# Designing a nanobody against a bacterial PIN-like domain-containing protein

Target, a bacterial PIN-like domain-containing protein: MKWAFIDYENIGSLGKVNLSEYERVIVFLGAKQPKLDFTETKYDKPINMMVVQLKASQANNLDFHLAYYLGKYDGHAERSVAFDVISNDTGFSPLIAHIKASGRACKQVKVAGATGDTEKLIKNLSAKPREKRPQKVTALRNHIASHLSIQGNEMAIQKAVNQLVQEKFLKVSDTGVEYLA

Starting nanobody, numbered sequentially rather than by an antibody scheme: DVQLVESGGGLVQAGGSLRVSCAASGRTVSTLSVGWFRQAPGKEREFVAAIRRPGDITYYADSVKGRFTISRDSAKNTVYLQMNSLKPEDTAVYYCAATEWILLGGATTESSYDYWGQGTQVTVSS

All structures and binding effects described here are predicted by computation, not measured in a laboratory.

## Design 1: I102V+G105R

With I102V+G105R, predicted affinity decreases sharply. Both changes lie in the binder's CDR3. Originally, I102 packs against target F38 and M49, and the backbones of I102 and G105 hydrogen-bond to those of target M49 and I47, respectively. The variant cannot be placed reliably on the target, and neither change can be blamed separately. The starting nanobody remains the incumbent, the best design so far.

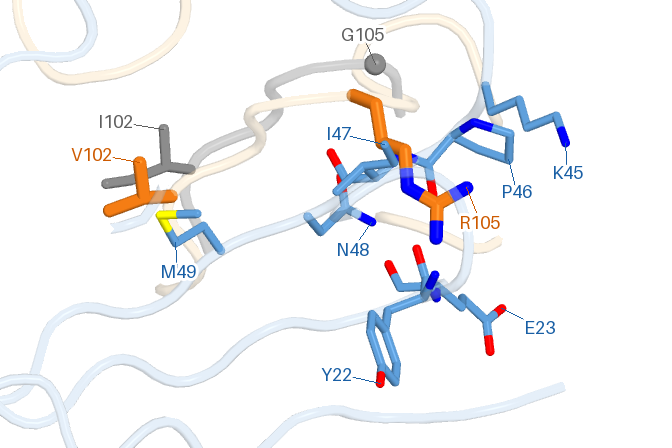
I102V+G105R laid onto the earlier pose near target K45 through M49, with old side chains gray, new ones orange and target residues blue. Here and below, any dashes link polar atoms that lie close in one sampled model; the discussion ignores those that don't recur across predictions.

## Design 2: L103P

L103P underperforms badly in silico. The binder's L103 only grazes target I47 and N48, yet the proline variant has no trustworthy pose. Proline restricts the backbone and lacks an amide hydrogen, which may disturb a stretch of CDR3 that pairs with a target strand.

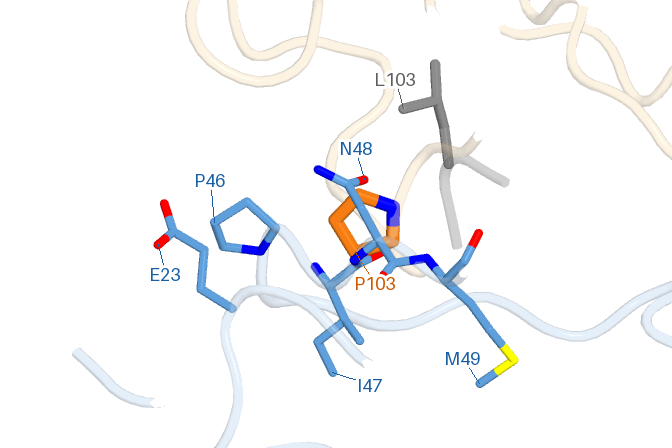
L103P overlaid on the earlier pose beside target I47, N48 and M49.

## Design 3: T109R

Predicted affinity increases with T109R. This CDR3 position brushes target P46 as either threonine or arginine, so its own contacts do not explain the gain. Elsewhere, binder Y59 in CDR2 gains a hydrogen bond and packing with target E40, while binder G105 loses its backbone bond to target I47. The benefit may come from a small resettling of the interface. T109R is carried forward.

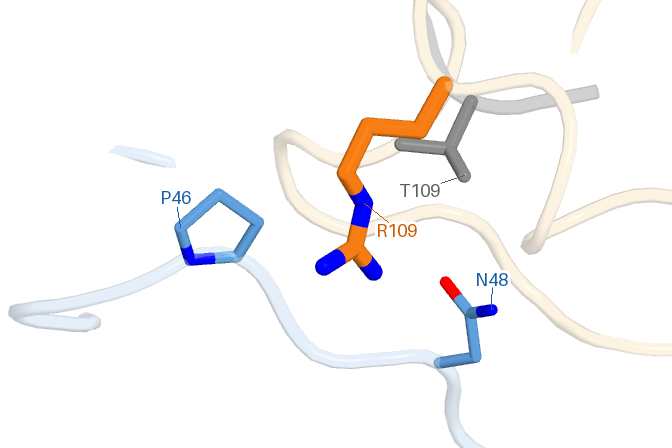
T109R with target P46 and N48.

## Design 4: I102V+S111Y

This pair falls far below the incumbent in silico. Binder V102 keeps the isoleucine's packing on target F38 and M49 and its backbone bond to M49. In CDR3, tyrosine 111 is as marginal to target E23 and R24 as the serine was. Binder Y59 stops packing on target E40, but that hardly explains so large a loss. I102V has now appeared in two unfavorable pairs, which casts suspicion on it without isolating it.

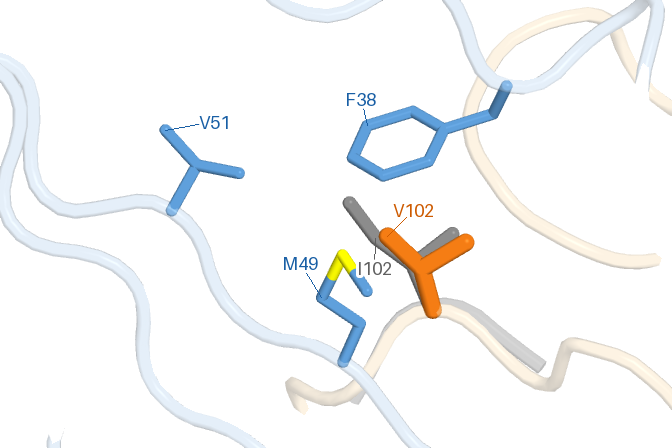
I102V with target F38, M49 and V51.

## Design 5: L103P

Tried on the T109R background, L103P again causes a large decrease in predicted affinity. Binder L103 now packs against target N48, and the proline variant once more lacks a reliable pose. The repetition supports the idea that this segment cannot accommodate proline's constraints.

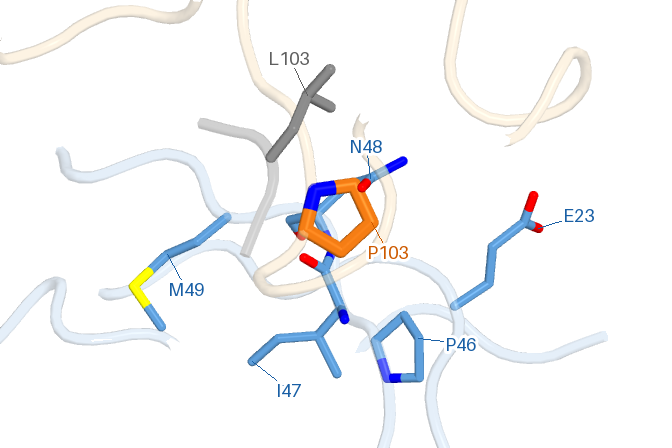
L103P superimposed on the earlier pose near target P46 through M49.

## Design 6: P54D

P54D underperforms the incumbent by a wide margin in silico. The binder's P54, in CDR2, rests against target F38, whereas aspartate scarcely reaches it. Proline offers a rigid, nonpolar surface suited to an aromatic ring. A carboxylate prefers water, so it is probably a poor partner here.

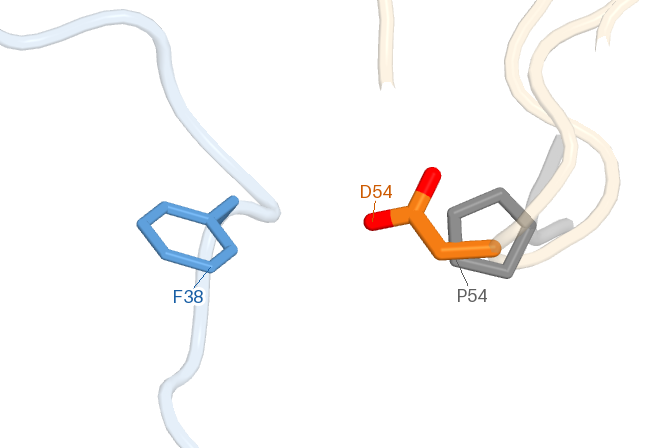
P54D beside target F38.

## Design 7: L103F

Predicted affinity drops steeply with L103F. Leucine packs on target N48, but phenylalanine only skims I47 and N48. Binder Y59 also loses its hold on target E40, and binder I102 its packing on target M49. Taken with the proline results, this suggests that position 103 helps seat its neighbors, and that leucine's shape and flexibility suit that role.

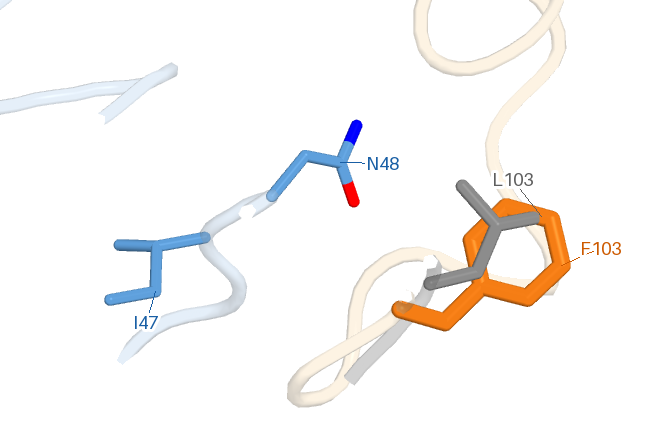
L103F next to target I47 and N48.

## Design 8: L104K

L104K brings a large decrease in predicted affinity. In CDR3, L104 packs among target F38, E40, Y43, I47 and M49. Lysine retains packing on Y43 and M49 and the backbone bond to I47, adding a salt bridge with D44 and a hydrogen bond to the F38 backbone. However, it gives up packing on F38, E40 and I47, while binder P54 and Y59 lose their contacts with F38 and E40. The new polar bonds apparently cannot repay the removal of leucine from a largely hydrophobic site.

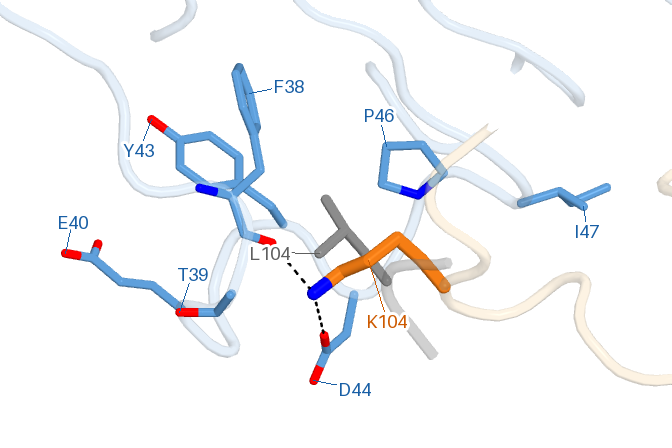
L104K among target F38, E40, Y43, D44 and I47.

## Design 9: R53L

R53L outperforms the incumbent in silico. The CDR2 arginine makes only glancing contact with target M50, and leucine makes no lasting contact at all. Binder S112 gains a hydrogen bond involving backbone with target N48, while binder L103 stops packing there. The contacts give no clear cause, so the effect may be indirect. The incumbent now carries R53L+T109R.

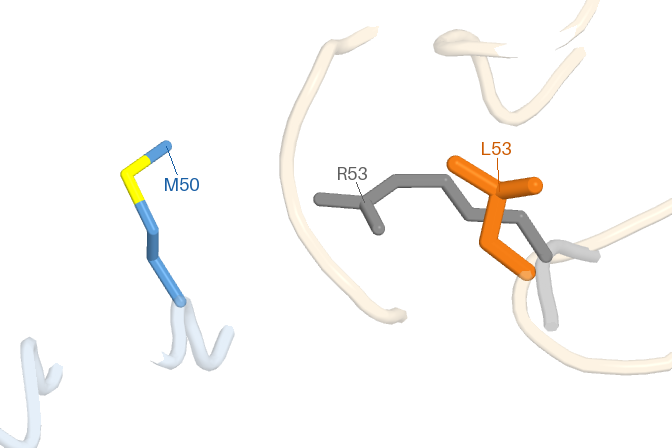
R53L near target M50.

## Design 10: R52V

Predicted affinity decreases with R52V. The binder's R52, in CDR2, hydrogen-bonds to the backbone of target F38. Valine is short, has no side-chain donor and keeps no stable contact. Binder P54 and Y59 also let go of target F38 and E40, suggesting that the arginine's reach helps attach CDR2.

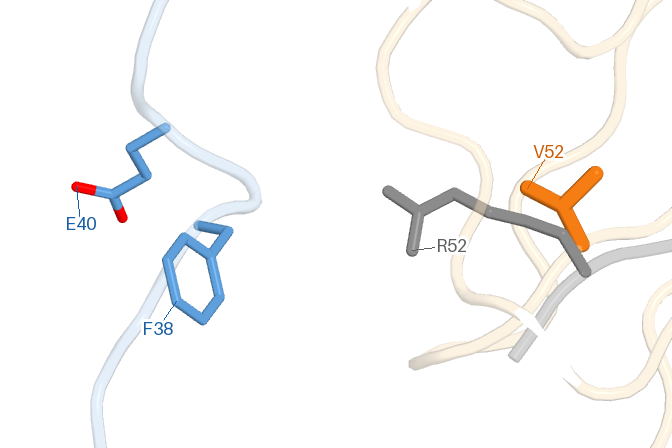
R52V with target F38 and E40.

## Design 11: G105R+S111H

Together, G105R+S111H increase predicted affinity. Binder G105 offers only a hydrogen bond involving backbone with target E40. Arginine preserves it, packs along target E40, Y43, K45 and P46, and hydrogen-bonds to the Y43 backbone. Binder R52 also gains a salt bridge with E40. Histidine 111, like serine, hardly touches target R24.

The contacts point toward R105, although the pairing prevents assigning credit. Its presence in design 1 shows that a change can belong to both a losing and a winning combination. Both changes join the incumbent.

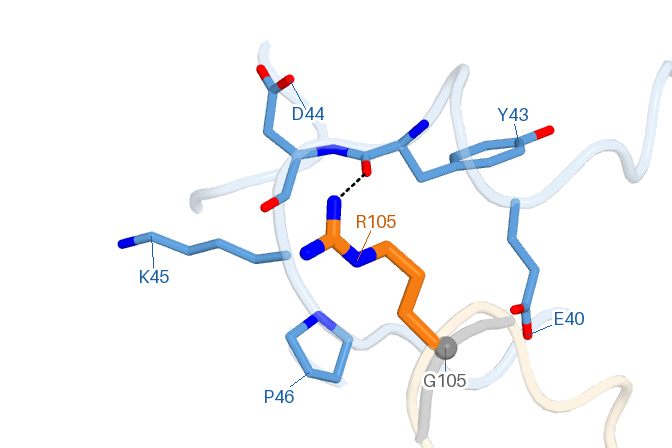
G105R with target E40, Y43, K45 and P46.

## Design 12: R105E

R105E underperforms in silico. Glutamate keeps the packing and hydrogen bond with target Y43 but loses the arginine's contacts with E40, K45 and P46. The binder's R52 salt bridge and Y59 hydrogen bond to E40 disappear, as does P54 packing on target F38. A shorter, negative side chain probably fits poorly near the acidic E40 and D44. This favors arginine over glutamate, but does not test it against glycine.

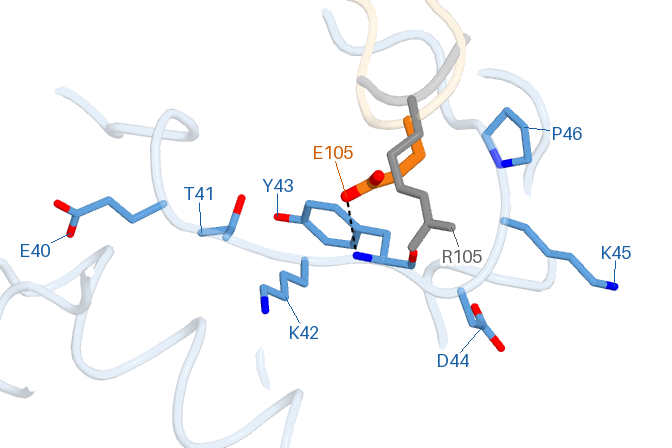
R105E alongside target residues E40 through P46.

## Design 13: R52K+I102D

For R52K+I102D, predicted affinity decreases greatly. In the incumbent, binder R52 engages the target's F38 backbone and E40 carboxylate, while I102 packs on F38 and M49. The variant yields no dependable pose. Lysine preserves the charge at 52, whereas aspartate brings charge to a nonpolar contact at 102. The latter looks more disruptive, but the two effects cannot be separated.

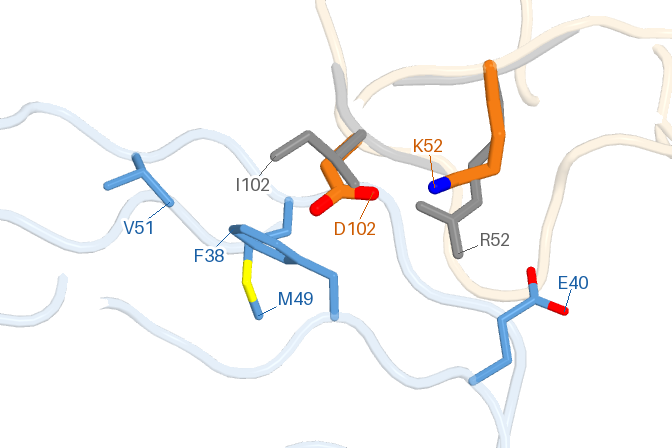
R52K+I102D laid onto the earlier pose near target F38, E40, M49 and V51.

## Design 14: R52Q

The incumbent outperforms R52Q in silico. Glutamine can donate hydrogen bonds, but here it sustains neither the bond to the target's F38 backbone nor any contact with E40. Binder L103 regains packing on target N48 without making up the difference. With valine also falling short, position 52 appears to need arginine's length and charged, hydrogen-bonding tip.

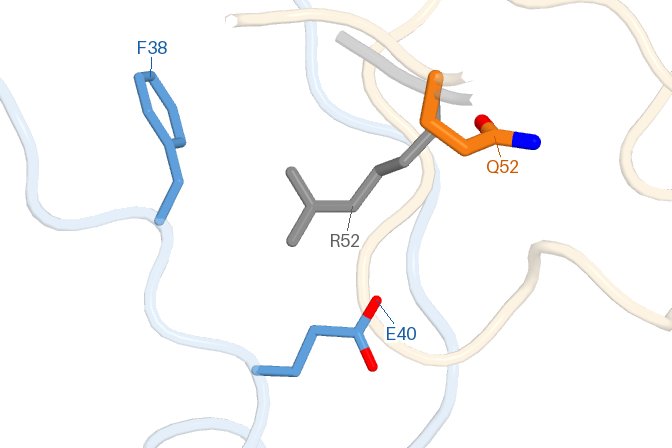
R52Q facing target F38 and E40.

## Design 15: I102A

I102A alone produces a large fall in predicted affinity. Alanine keeps the backbone bond to target M49 but no longer packs on F38 or M49. Binder R52 and P54 lose their F38 contacts, and the R52 salt bridge to target E40 breaks. New contacts from binder W101, L103 and R105 to target V25, N48 and K45, respectively, do not compensate. Isoleucine's hydrophobic bulk seems to support both its own packing and that of CDR2, consistent with the poor showing of the pairs containing valine or aspartate here.

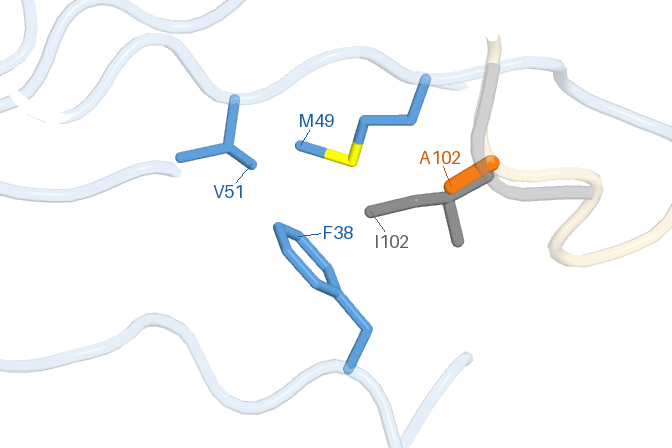
I102A near target F38, M49 and V51.

## Design 16: I102A+R109P

This combination also underperforms severely in silico. Binder A102 again keeps only its backbone bond to target M49, and the same CDR2 contacts with F38 and E40 vanish. Proline 109 packs on target P46, as the incumbent's arginine now does. Small gains at target R24, V25 and N48 bring no rescue. Since I102A already causes a large loss alone, little can be concluded about R109P.

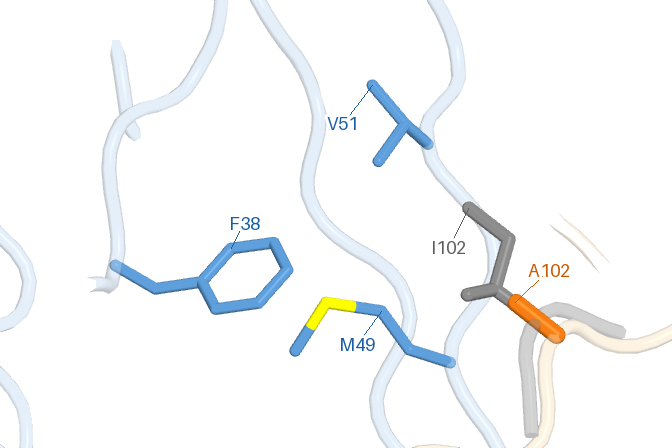
I102A with target F38, M49 and V51.

## Design 17: W101F

Predicted affinity decreases strongly with W101F. The CDR3 tryptophan spans target W3, R24, I26, N48, M49, M50 and Y73, and phenylalanine keeps all of these except W3. Binder R105 loses packing on target E40 and P46, and binder S112 its bond to N48. Binder E100 gains a salt bridge with target K72 and a hydrogen bond to Y73, but binder R27 comes close to the like-charged K72. The larger indole probably fills this broad patch better and holds the loop in position.

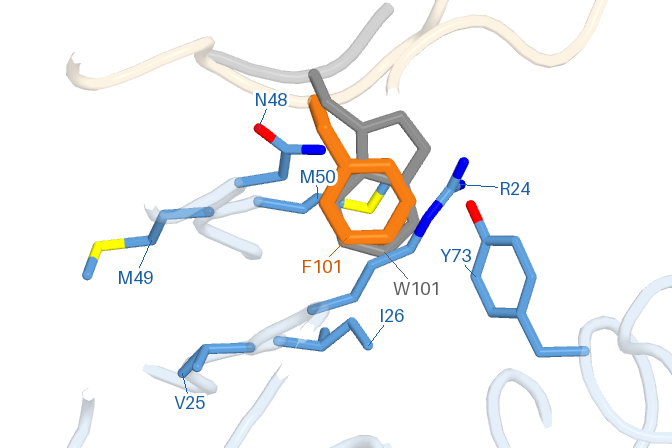
W101F against target R24, I26, N48, M49, M50 and Y73.

## Design 18: G106P

G106P leaves the binder far behind the incumbent in silico. The CDR3 glycine only brushes target P46, and proline has no persistent contact. Binder R105 loses its hydrogen bond with target E40, and R52 its bond to the F38 backbone, although H111 gains one with target R24. Glycine may permit a backbone shape that positions R105 and that proline cannot adopt.

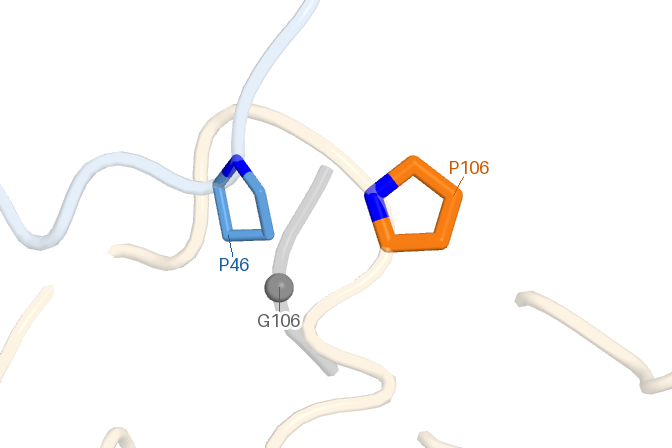
G106P near target P46.

## The resulting design

The best design overall comes from design 11 and carries R53L+G105R+T109R+S111H. Its predicted affinity is far higher than that of the starting nanobody, and its interface is modelled with confidence.

Final sequence: DVQLVESGGGLVQAGGSLRVSCAASGRTVSTLSVGWFRQAPGKEREFVAAIRLPGDITYYADSVKGRFTISRDSAKNTVYLQMNSLKPEDTAVYYCAATEWILLRGATREHSYDYWGQGTQVTVSS

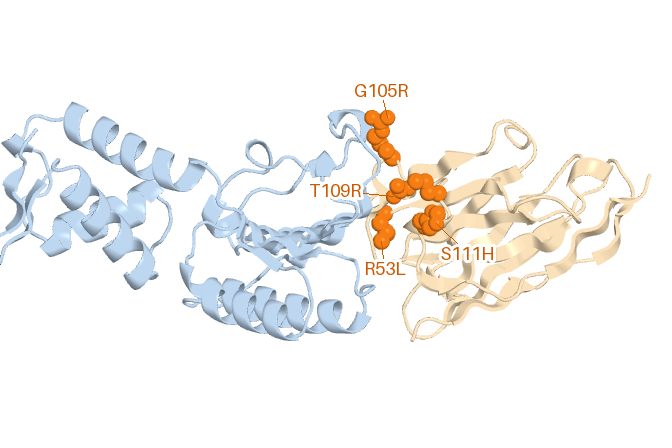
The whole final complex, with the target pale blue, the binder pale orange and side chains that differ from the start as orange spheres.

## What this target wants from a binder

The predictions favor a hydrophobic CDR3 segment lying along the target's I47–M49 strand, with backbone hydrogen bonds from binder positions 102 and 104. Position 101 prefers tryptophan, covering the patch that includes target W3, I26, M50 and Y73. Isoleucine at 102 and leucine at 104 supply branched nonpolar surfaces against target F38 and M49, and proline at 54 packs on F38 from CDR2.

Around target E40, the models favor long, positive side chains. Binder R52 links the F38 backbone and E40, assisted by Y59 at E40, while R105 lies along the loop from Y43 to P46. The binder's D114 salt bridge to target R24 and S112 bond to N48 complete the interface, though neither position was varied. L53, R109 and H111 belong to the favored design, but their contacts do little to explain why.

The predictions argue against shrinking binder residues 101 or 102, putting charge at 54 or 104, placing an acid at 105, or replacing R52 with a shorter, neutral residue. They also disfavor proline at 103 or 106 and phenylalanine at 103: even residues that hardly touch the target may shape the loop that does.